The target is single-stranded DNA-binding protein B from Bacillus subtilis.

Target sequence: MFNQVMLVGRLTKDPDLRYTSAGAAVAHVTLAVNRSFKNASGEIEADYVNCTLWRKTAENTALYCQKGSLVGVSGRIQTRSYENEEGVNVYVTEVLADTVRFMDPKPREKAAD

Starting binder: ESAKEATVDFLKETFENISKQLGVPFSLDEVIKAFRESKSLDLTALVTLEDGVVIVDVELGNGTAFRFTNGIPILLYKNNQ

A model of the two together, with the target as the first chain:
Amino acid sequence: MFNQVMLVGRLTKDPDLRYTSAGAAVAHVTLAVNRSFKNASGEIEADYVNCTLWRKTAENTALYCQKGSLVGVSGRIQTRSYENEEGVNVYVTEVLADTVRFMDPKPREKAAD
Amino acid sequence: ESAKEATVDFLKETFENISKQLGVPFSLDEVIKAFRESKSLDLTALVTLEDGVVIVDVELGNGTAFRFTNGIPILLYKNNQ
């Protein structure tokens, strides 16, 4: 079964780069994709999509992006789970990124201000 | 606008990769035109394969939506933004 998703949206926070015990880079980011129409309450809402980045993709995104950066993400939808503080399994649907494209023409380095 | 053209390039690259994987050429001209006319930079696309038929749903940030069936787009919704 094939699935592929492409998203273009803005990061909700600075990427949080981490490394596994095996040394693999991983970053979890959330993309805000604004809806083009108003909800029943007259407000514009965003869709918030969790994405997992690995290895070079994770490192490059953390290096070149920050909160508010416009990025394109291409990848696959997958589900992961974890046990919450109440002992209940929680299932999270996310995009496992194959490619991230940096689209914001503004400076997005994490360098000193 | 360079962010729009970067997004157009990303769209073309992504669909070319899908086309190679699934053996289906995509006709992107209408989607690209609509995207360039849109005020929003946001875009989503979902690719599914059902019984050998490649379905791609694309929604632009202004709400304009297309459905591709085996690479041929049909406009589902048009936003006047």

All structures and binding outcomes described here are computed predictions, and none has been measured.

## Design 1: the start of strand 1

What does D42->S + L43->I do, where a binder loop enters strand 1? The design ranks about level with the starting binder, which remains the baseline.

Binder D42 rests against target V33 and hydrogen-bonds to the backbone of N34, whereas the shorter serine only grazes them. I43 keeps leucine's contact with target M6 and its backbone hydrogen bond to V8, but stops packing against V8. Helix 1 loses contacts with target F2 and Q4, which a new salt bridge from binder D9 to target R101 may offset.

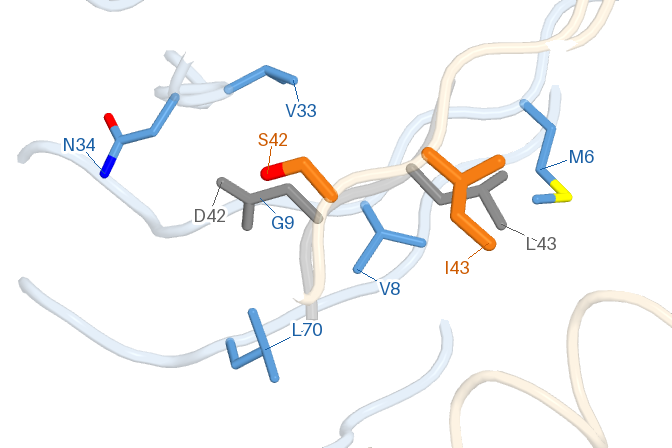
D42->S + L43->I near target M6, V8, V33 and N34, with old side chains in gray, new ones in orange and target residues in blue. Only one of the repeated predictions is pictured each time, with dashes for its possible hydrogen bonds; the text follows the consensus of the predictions, so the two can differ.

## Design 2: trading rings and leucines

How does F10->L + L41->Y fare, removing a ring from helix 1 and adding one to a loop? It scores below the baseline.

Binder F10 covers a broad patch formed by target M6, G72, V73, S74, R101 and M103, while L41 lies against target L70. The variant cannot be placed reliably on the target. Leucine may cover the patch poorly, or tyrosine may crowd the loop.

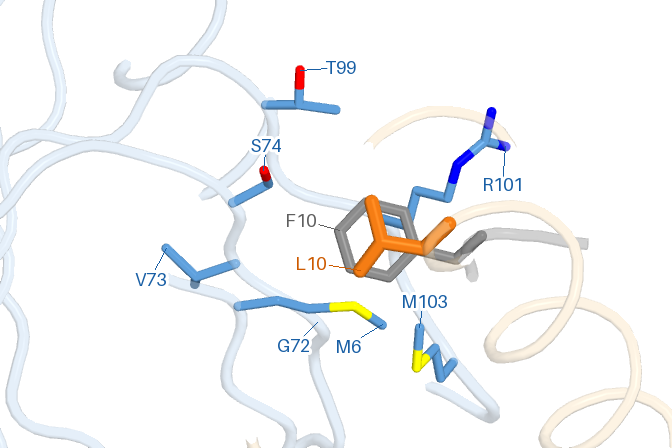
F10->L beside target M6, G72, V73, S74, R101 and M103.

## Design 3: tyrosine at 44

What about T44->Y alone, in strand 1? The modelled interaction hardly changes, and the swap is not kept.

Threonine touches target L7. Tyrosine also reaches target V33 and D47, hydrogen-bonding to the latter, and binder L49 replaces V47 against target F2. There seems to be room for a ring, but the extra contacts bring no predicted benefit.

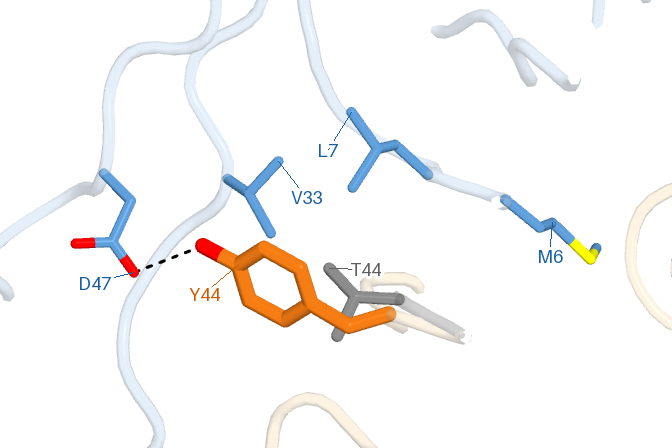
T44->Y with target M6, L7, V33 and D47.

## Design 4: tyrosines along helix 1

Where does A6->Y + T7->Y + F10->Y land? It ranks lower, so the baseline stands.

Originally, binder A6 skims target R101 and M103, T7 meets target V8 and M103, and F10 fills its broad patch. With the tyrosines, no dependable binding arrangement emerges. Added bulk or a buried hydroxyl could be responsible, but the swaps cannot be separated.

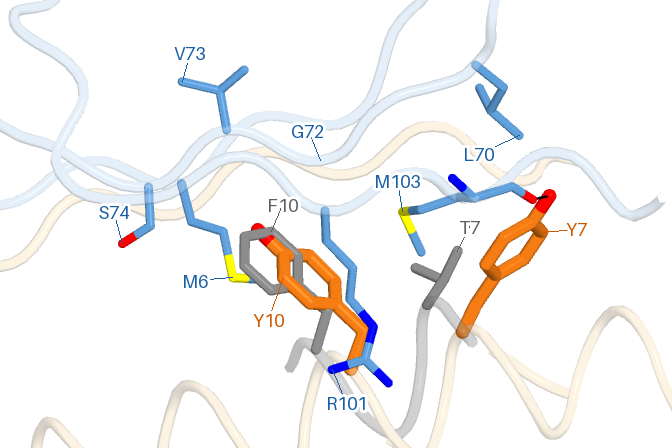
T7->Y + F10->Y near target M6, L70, S74, R101 and M103.

## Design 5: tyrosine at 45

What happens with A45->Y, farther along strand 1? The modelled interaction gets weaker, and alanine stays.

Binder A45 pairs with target M6 through a backbone hydrogen bond, as neighbouring strands do in a sheet. With tyrosine, the binder's placement becomes uncertain. A large ring probably does not fit where the chains run so close.

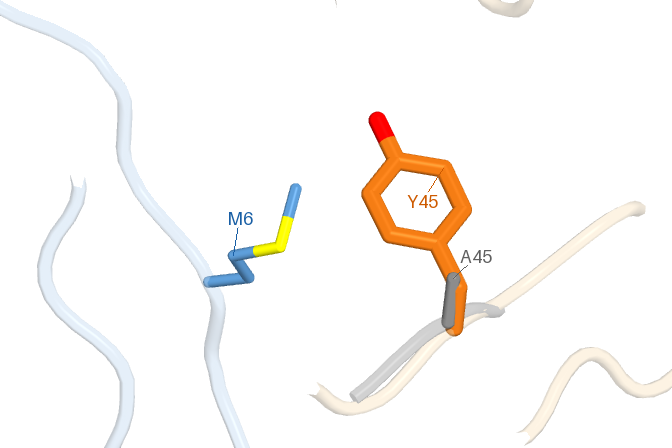
A45->Y beside target M6, with the old binder superimposed on the new pose.

## Design 6: helix and strand together

How does T7->F + L43->Y + V47->N compare? This design scores below the baseline and is set aside.

Binder L43 and V47 pair their backbones with target V8 and Q4, respectively. L43 also packs against target M6 and V8, V47 against F2 and Q4, and T7 against V8 and M103. No trustworthy pose shows what replaces these contacts. The rings may compete for space near target V8, and polar asparagine may suit target F2 poorly.

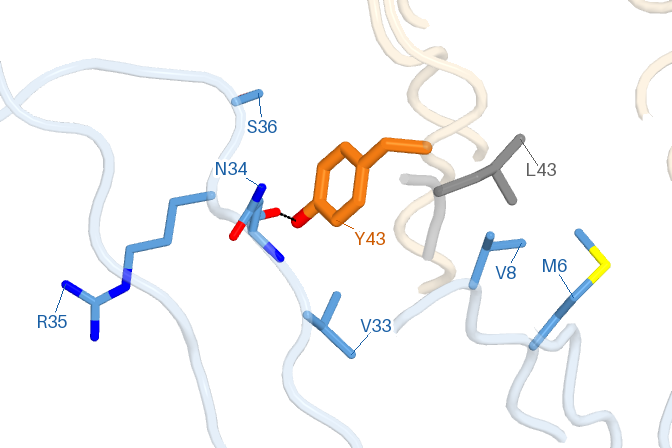
L43->Y with target M6, V8 and V33 through S36.

## Design 7: replacing two alanines

What follows from A6->R + A45->V, in helix 1 and strand 1? The design ranks far higher and becomes the baseline.

Where A6 hardly reached the target, R6 lies along target M103 and P105 and hydrogen-bonds to the backbone of D104. Arginine suits this role, with a long stem for packing and a tip that donates hydrogen bonds. V45 keeps the backbone bond to target M6 and adds nonpolar contact with it, apparently fitting where tyrosine does not. Binder D42 also gains a hydrogen bond to target N34. Either swap, or both, could account for the gain.

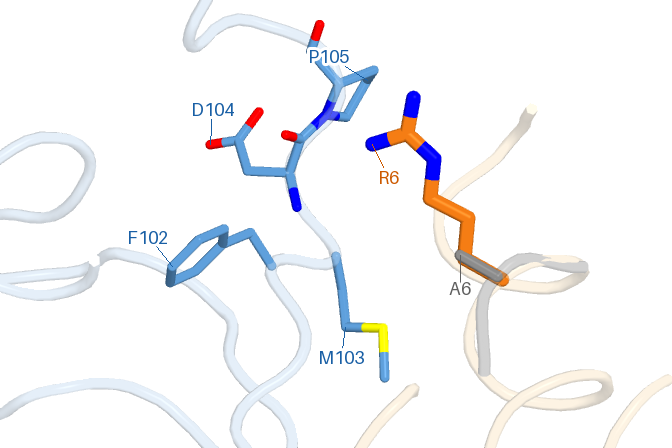
A6->R beside target F102, M103, D104 and P105.

## Design 8: charges and an alanine

Does Q21->K + A34->E + T44->A, spread over helices 1 and 2 and strand 1, shift the ranking? It stays about the same, and none of the swaps is kept.

Binder K21 settles against target F2, which glutamine only brushed, while position 34 makes no steady contact in either form. A44 gives up threonine's packing against target L7. Elsewhere, binder T7 gains contact with target M103 and E59 hydrogen-bonds to target S36, with no net effect.

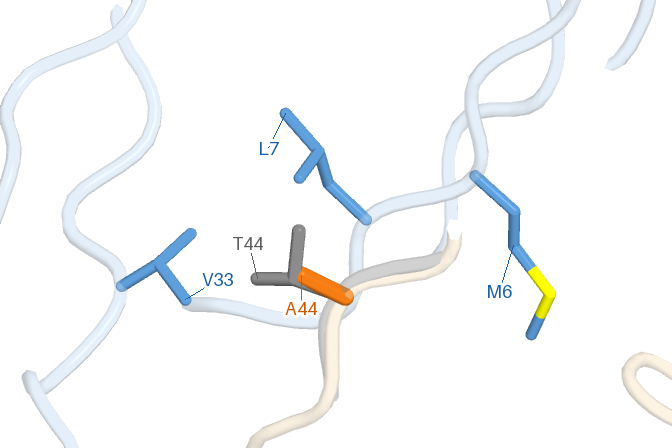
T44->A near target M6, L7 and V33.

## Design 9: threonine at 18

What is the effect of I18->T in helix 1? The design scores level with the baseline, which is retained.

In this baseline I18 only grazes target Q4, and threonine has no lasting contact, so there is probably little to lose. New hydrogen bonds from binder E59 and Y77 to target S36 make no evident difference.

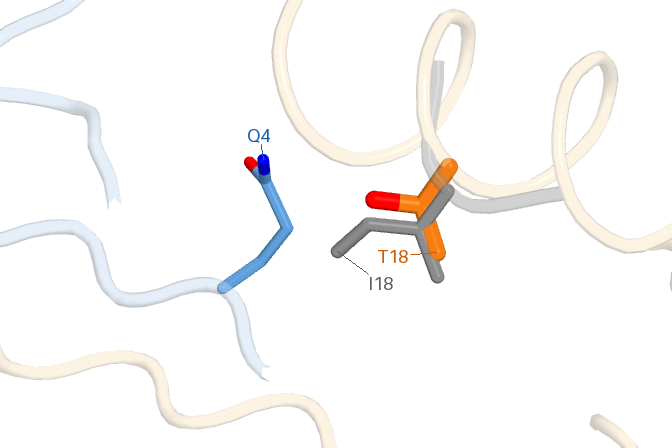
I18->T with target Q4.

## Design 10: tryptophan at 22

And L22->W, later in the same helix? The modelled interaction is essentially unchanged, so leucine stays.

Both side chains lean on target F2, and the larger ring finds no further partner. Binder Q21 gains a hydrogen bond to target Q4, while D42 loses one to target N34 and V47 loses contact with target F2.

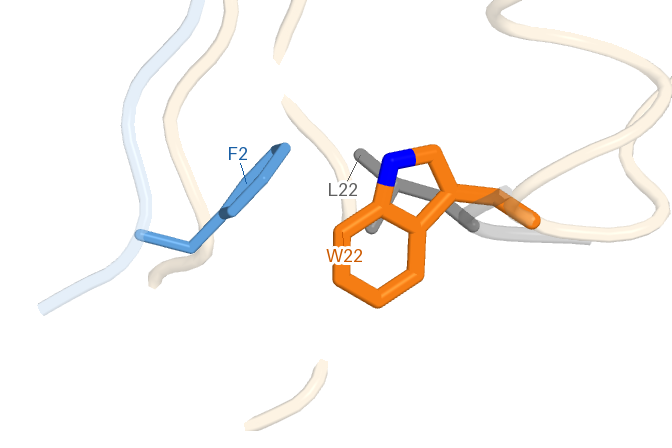
L22->W beside target F2.

## Design 11: alanine at 44

How does T44->A behave by itself? It scores slightly above the baseline and is carried forward.

Threonine packs against target L7, whereas alanine merely brushes M6 and L7, so the contacts do not explain the small gain. Given the level results with tyrosine and with design 8, binder position 44 seems to depend little on its side chain.

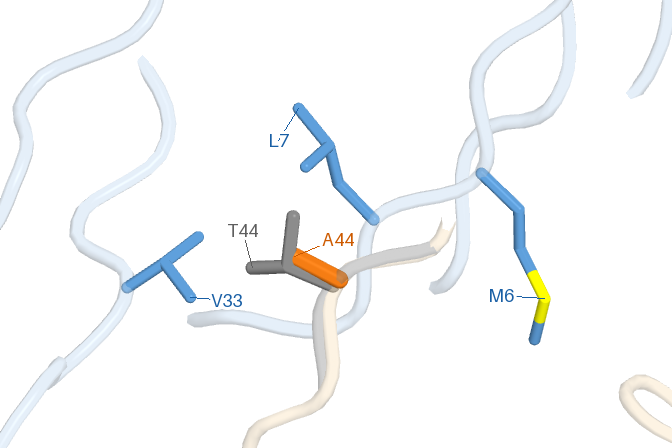
T44->A alongside target M6, L7 and V33.

## Design 12: positions 22, 45 and 50

What comes of L22->F + V45->A + E50->K, which includes a return to alanine in strand 1? The design ranks about the same, and the baseline holds.

Binder F22 meets target F2 as leucine does. A45 keeps the backbone bond to target M6 but loses the packing, and position 50 has no steady partner with either charge. Other contacts rearrange, with binder F10 gaining target V8 and R6 losing target P105, for example. The result hints that R6 matters more than V45 in design 7, although the accompanying swaps could mask a loss.

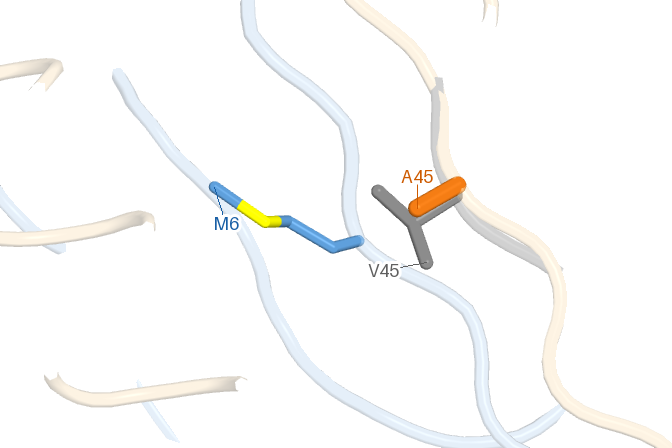
V45->A beside target M6.

## Design 13: positions 11 and 47

Where does L11->I + V47->N, in helix 1 and strand 1, leave the binder? The modelled interaction gets much weaker, and both swaps are dropped.

In the baseline, L11 presses on target M6, and V47 contacts target F2 and Q4 while pairing with the Q4 backbone. The variant has no reliable placement. Asparagine favors strands less than valine and also appears in the lower-ranked design 6, which makes it a suspect. However, isoleucine branches near the backbone and could disturb the helix, and neither swap is tested alone.

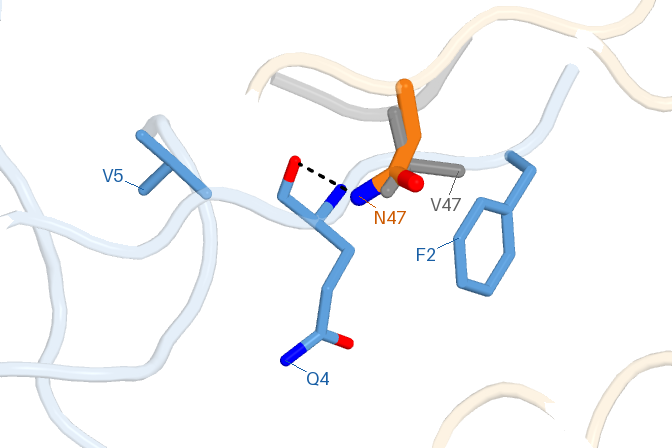
V47->N with target F2, Q4 and V5.

## Design 14: moving a glutamate

What does T14->E + E50->I do, adding a charge to helix 1 and removing one from strand 1? It scores on a par with the baseline and is not adopted.

Binder E14 keeps threonine's contact with target M6 and is long enough to hydrogen-bond to target S74. Position 50 still has no steady contact. Binder F15 takes over from F10 and L11 against target M6, and D42 loses a hydrogen bond to target N34, so gains and losses may cancel.

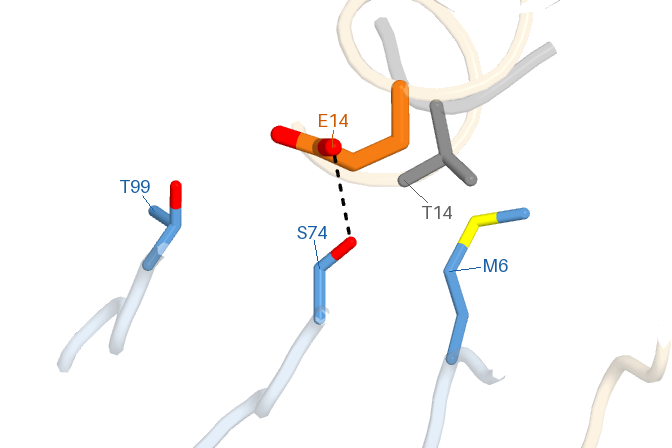
T14->E near target M6, S74 and T99.

## Design 15: a ring and two serines

How about R6->F + L46->S + G61->S, in helix 1, strand 1 and a loop? The design ranks far lower, leaving the baseline in place.

Binder R6 lies against target M103 and P105. L46 only skims target Q4, V5 and I77, and G61 skims the target loop from N34 to S36. The new pose is too uncertain to read. Losing arginine is a plausible cause, but serine could also unsettle the binder's fold by replacing a hydrophobic strand residue or a flexible glycine.

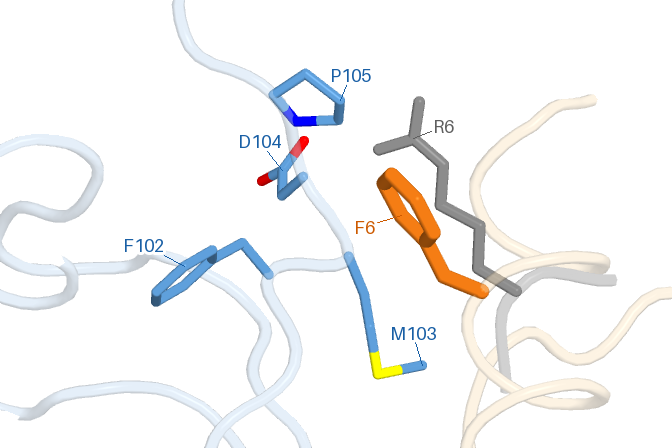
R6->F beside target F102, M103, D104 and P105.

## Design 16: valine at 48

What happens when T48->V replaces a hydroxyl with a methyl in strand 1? The design scores below the baseline, so threonine stays.

Either residue only brushes target F2, and the local contacts do not explain the drop. Farther away, binder R6 leaves target P105 and approaches the like-charged target K110, though it gains a hydrogen bond to the F102 backbone. Binder L43 loses contact with target M6, and D42 loses a hydrogen bond to target N34. These shifts may contribute.

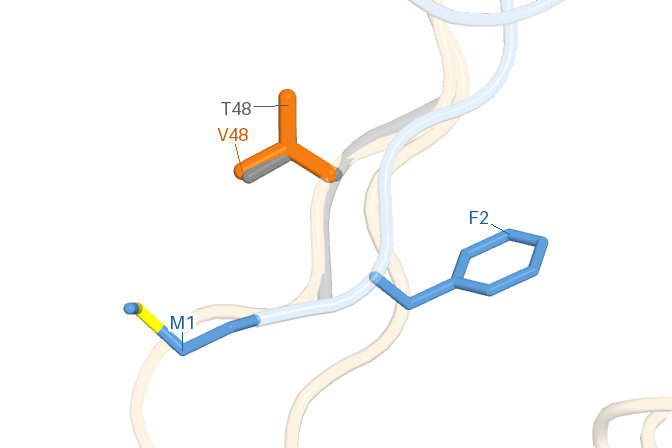
T48->V with target M1 and F2.

## Design 17: position 22 revisited

Does L22->W act differently now that the baseline carries A44? Again the ranking barely moves, and the swap is not kept.

Tryptophan takes leucine's place against target F2, which gains binder Q21 as a neighbour and loses L49. Together with the phenylalanine in design 12, this suggests that leucine already supplies enough nonpolar surface here.

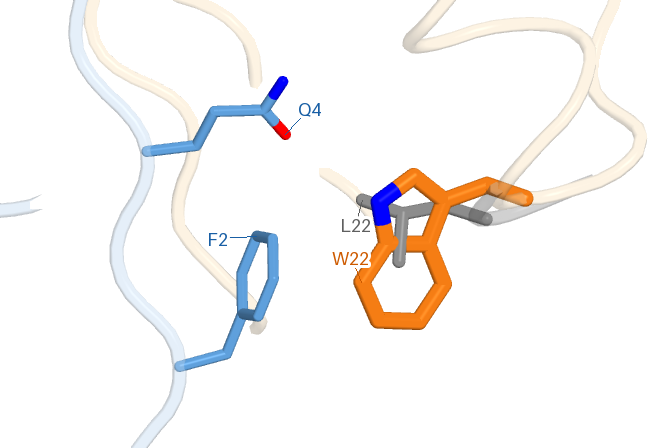
L22->W near target F2 and Q4.

## Design 18: along strand 1

What is the result of L43->I + V47->A + E50->K? The modelled interaction gets stronger, and this design becomes the baseline.

Binder I43 preserves the packing against target M6 and V8 and the backbone bond to V8. A47 loses valine's packing against target F2 and Q4 but keeps the backbone bond to Q4, and K50 has no steady contact. Binder Q21 gains target F2, while R6 loses target P105. The contacts offer no clear explanation. Isoleucine's preference for strands might help, but L43->I and E50->K each appear in designs that rank level, and V47->A is never isolated.

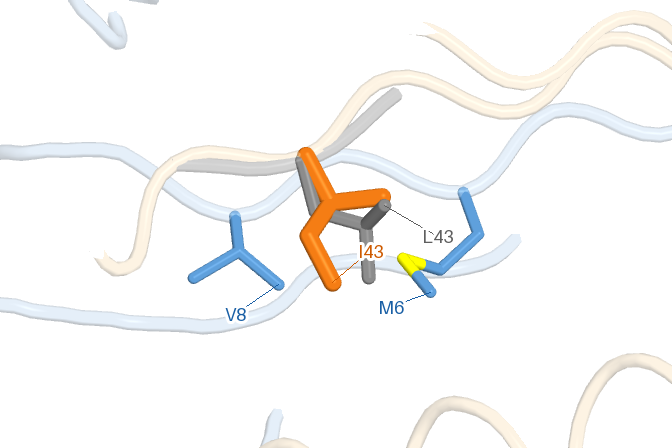
L43->I beside target M6 and V8.

## What the predictions favor

Design 18 is the best overall. It carries A6->R + L43->I + T44->A + A45->V + V47->A + E50->K, ranks far higher than the starting binder and has a confidently predicted interface.

Final binder: ESAKERTVDFLKETFENISKQLGVPFSLDEVIKAFRESKSLDIAVLATLKDGVVIVDVELGNGTAFRFTNGIPILLYKNNQ

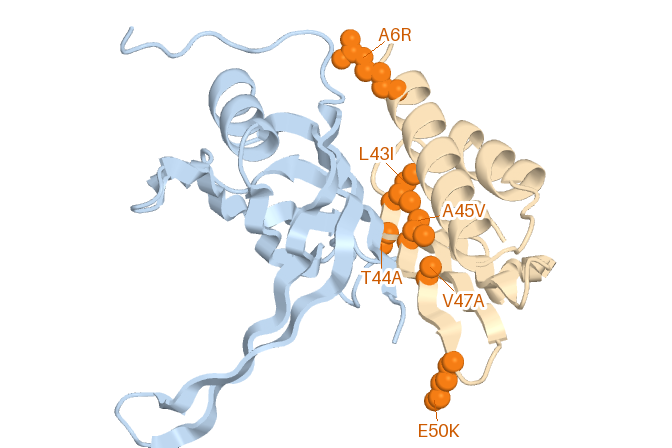
The whole final complex, with the target in pale blue, the binder in pale orange and side chains that differ from the start as orange spheres.

The predictions favor a binder strand whose positions 43, 45 and 47 pair through the backbone with target V8, M6 and Q4. Modest nonpolar side chains suit it: isoleucine or leucine at 43, and valine or alanine at 45 and 47.

Beside the strand, they favor a helix that sets F10 on the patch between target M6 and M103, with R6 reaching the backbone of target F102 and D104. Binder T7, L11 and T14 pack around target V8 and M6, and E13 forms a salt bridge with target R101. At the edges, binder leucines 22 and 41 cover target F2 and L70, while D42 and E59 hydrogen-bond to target N34 and S36.

Extra bulk at binder positions 22 and 44 brings no predicted gain. The clearest swaps to avoid are tyrosine at 45 and valine at 48, each of which ranks lower on its own. Asparagine at 47, replacement of F10, and aromatic rings at 6, 7 or 43 also look unfavorable, though that evidence comes only from combined swaps.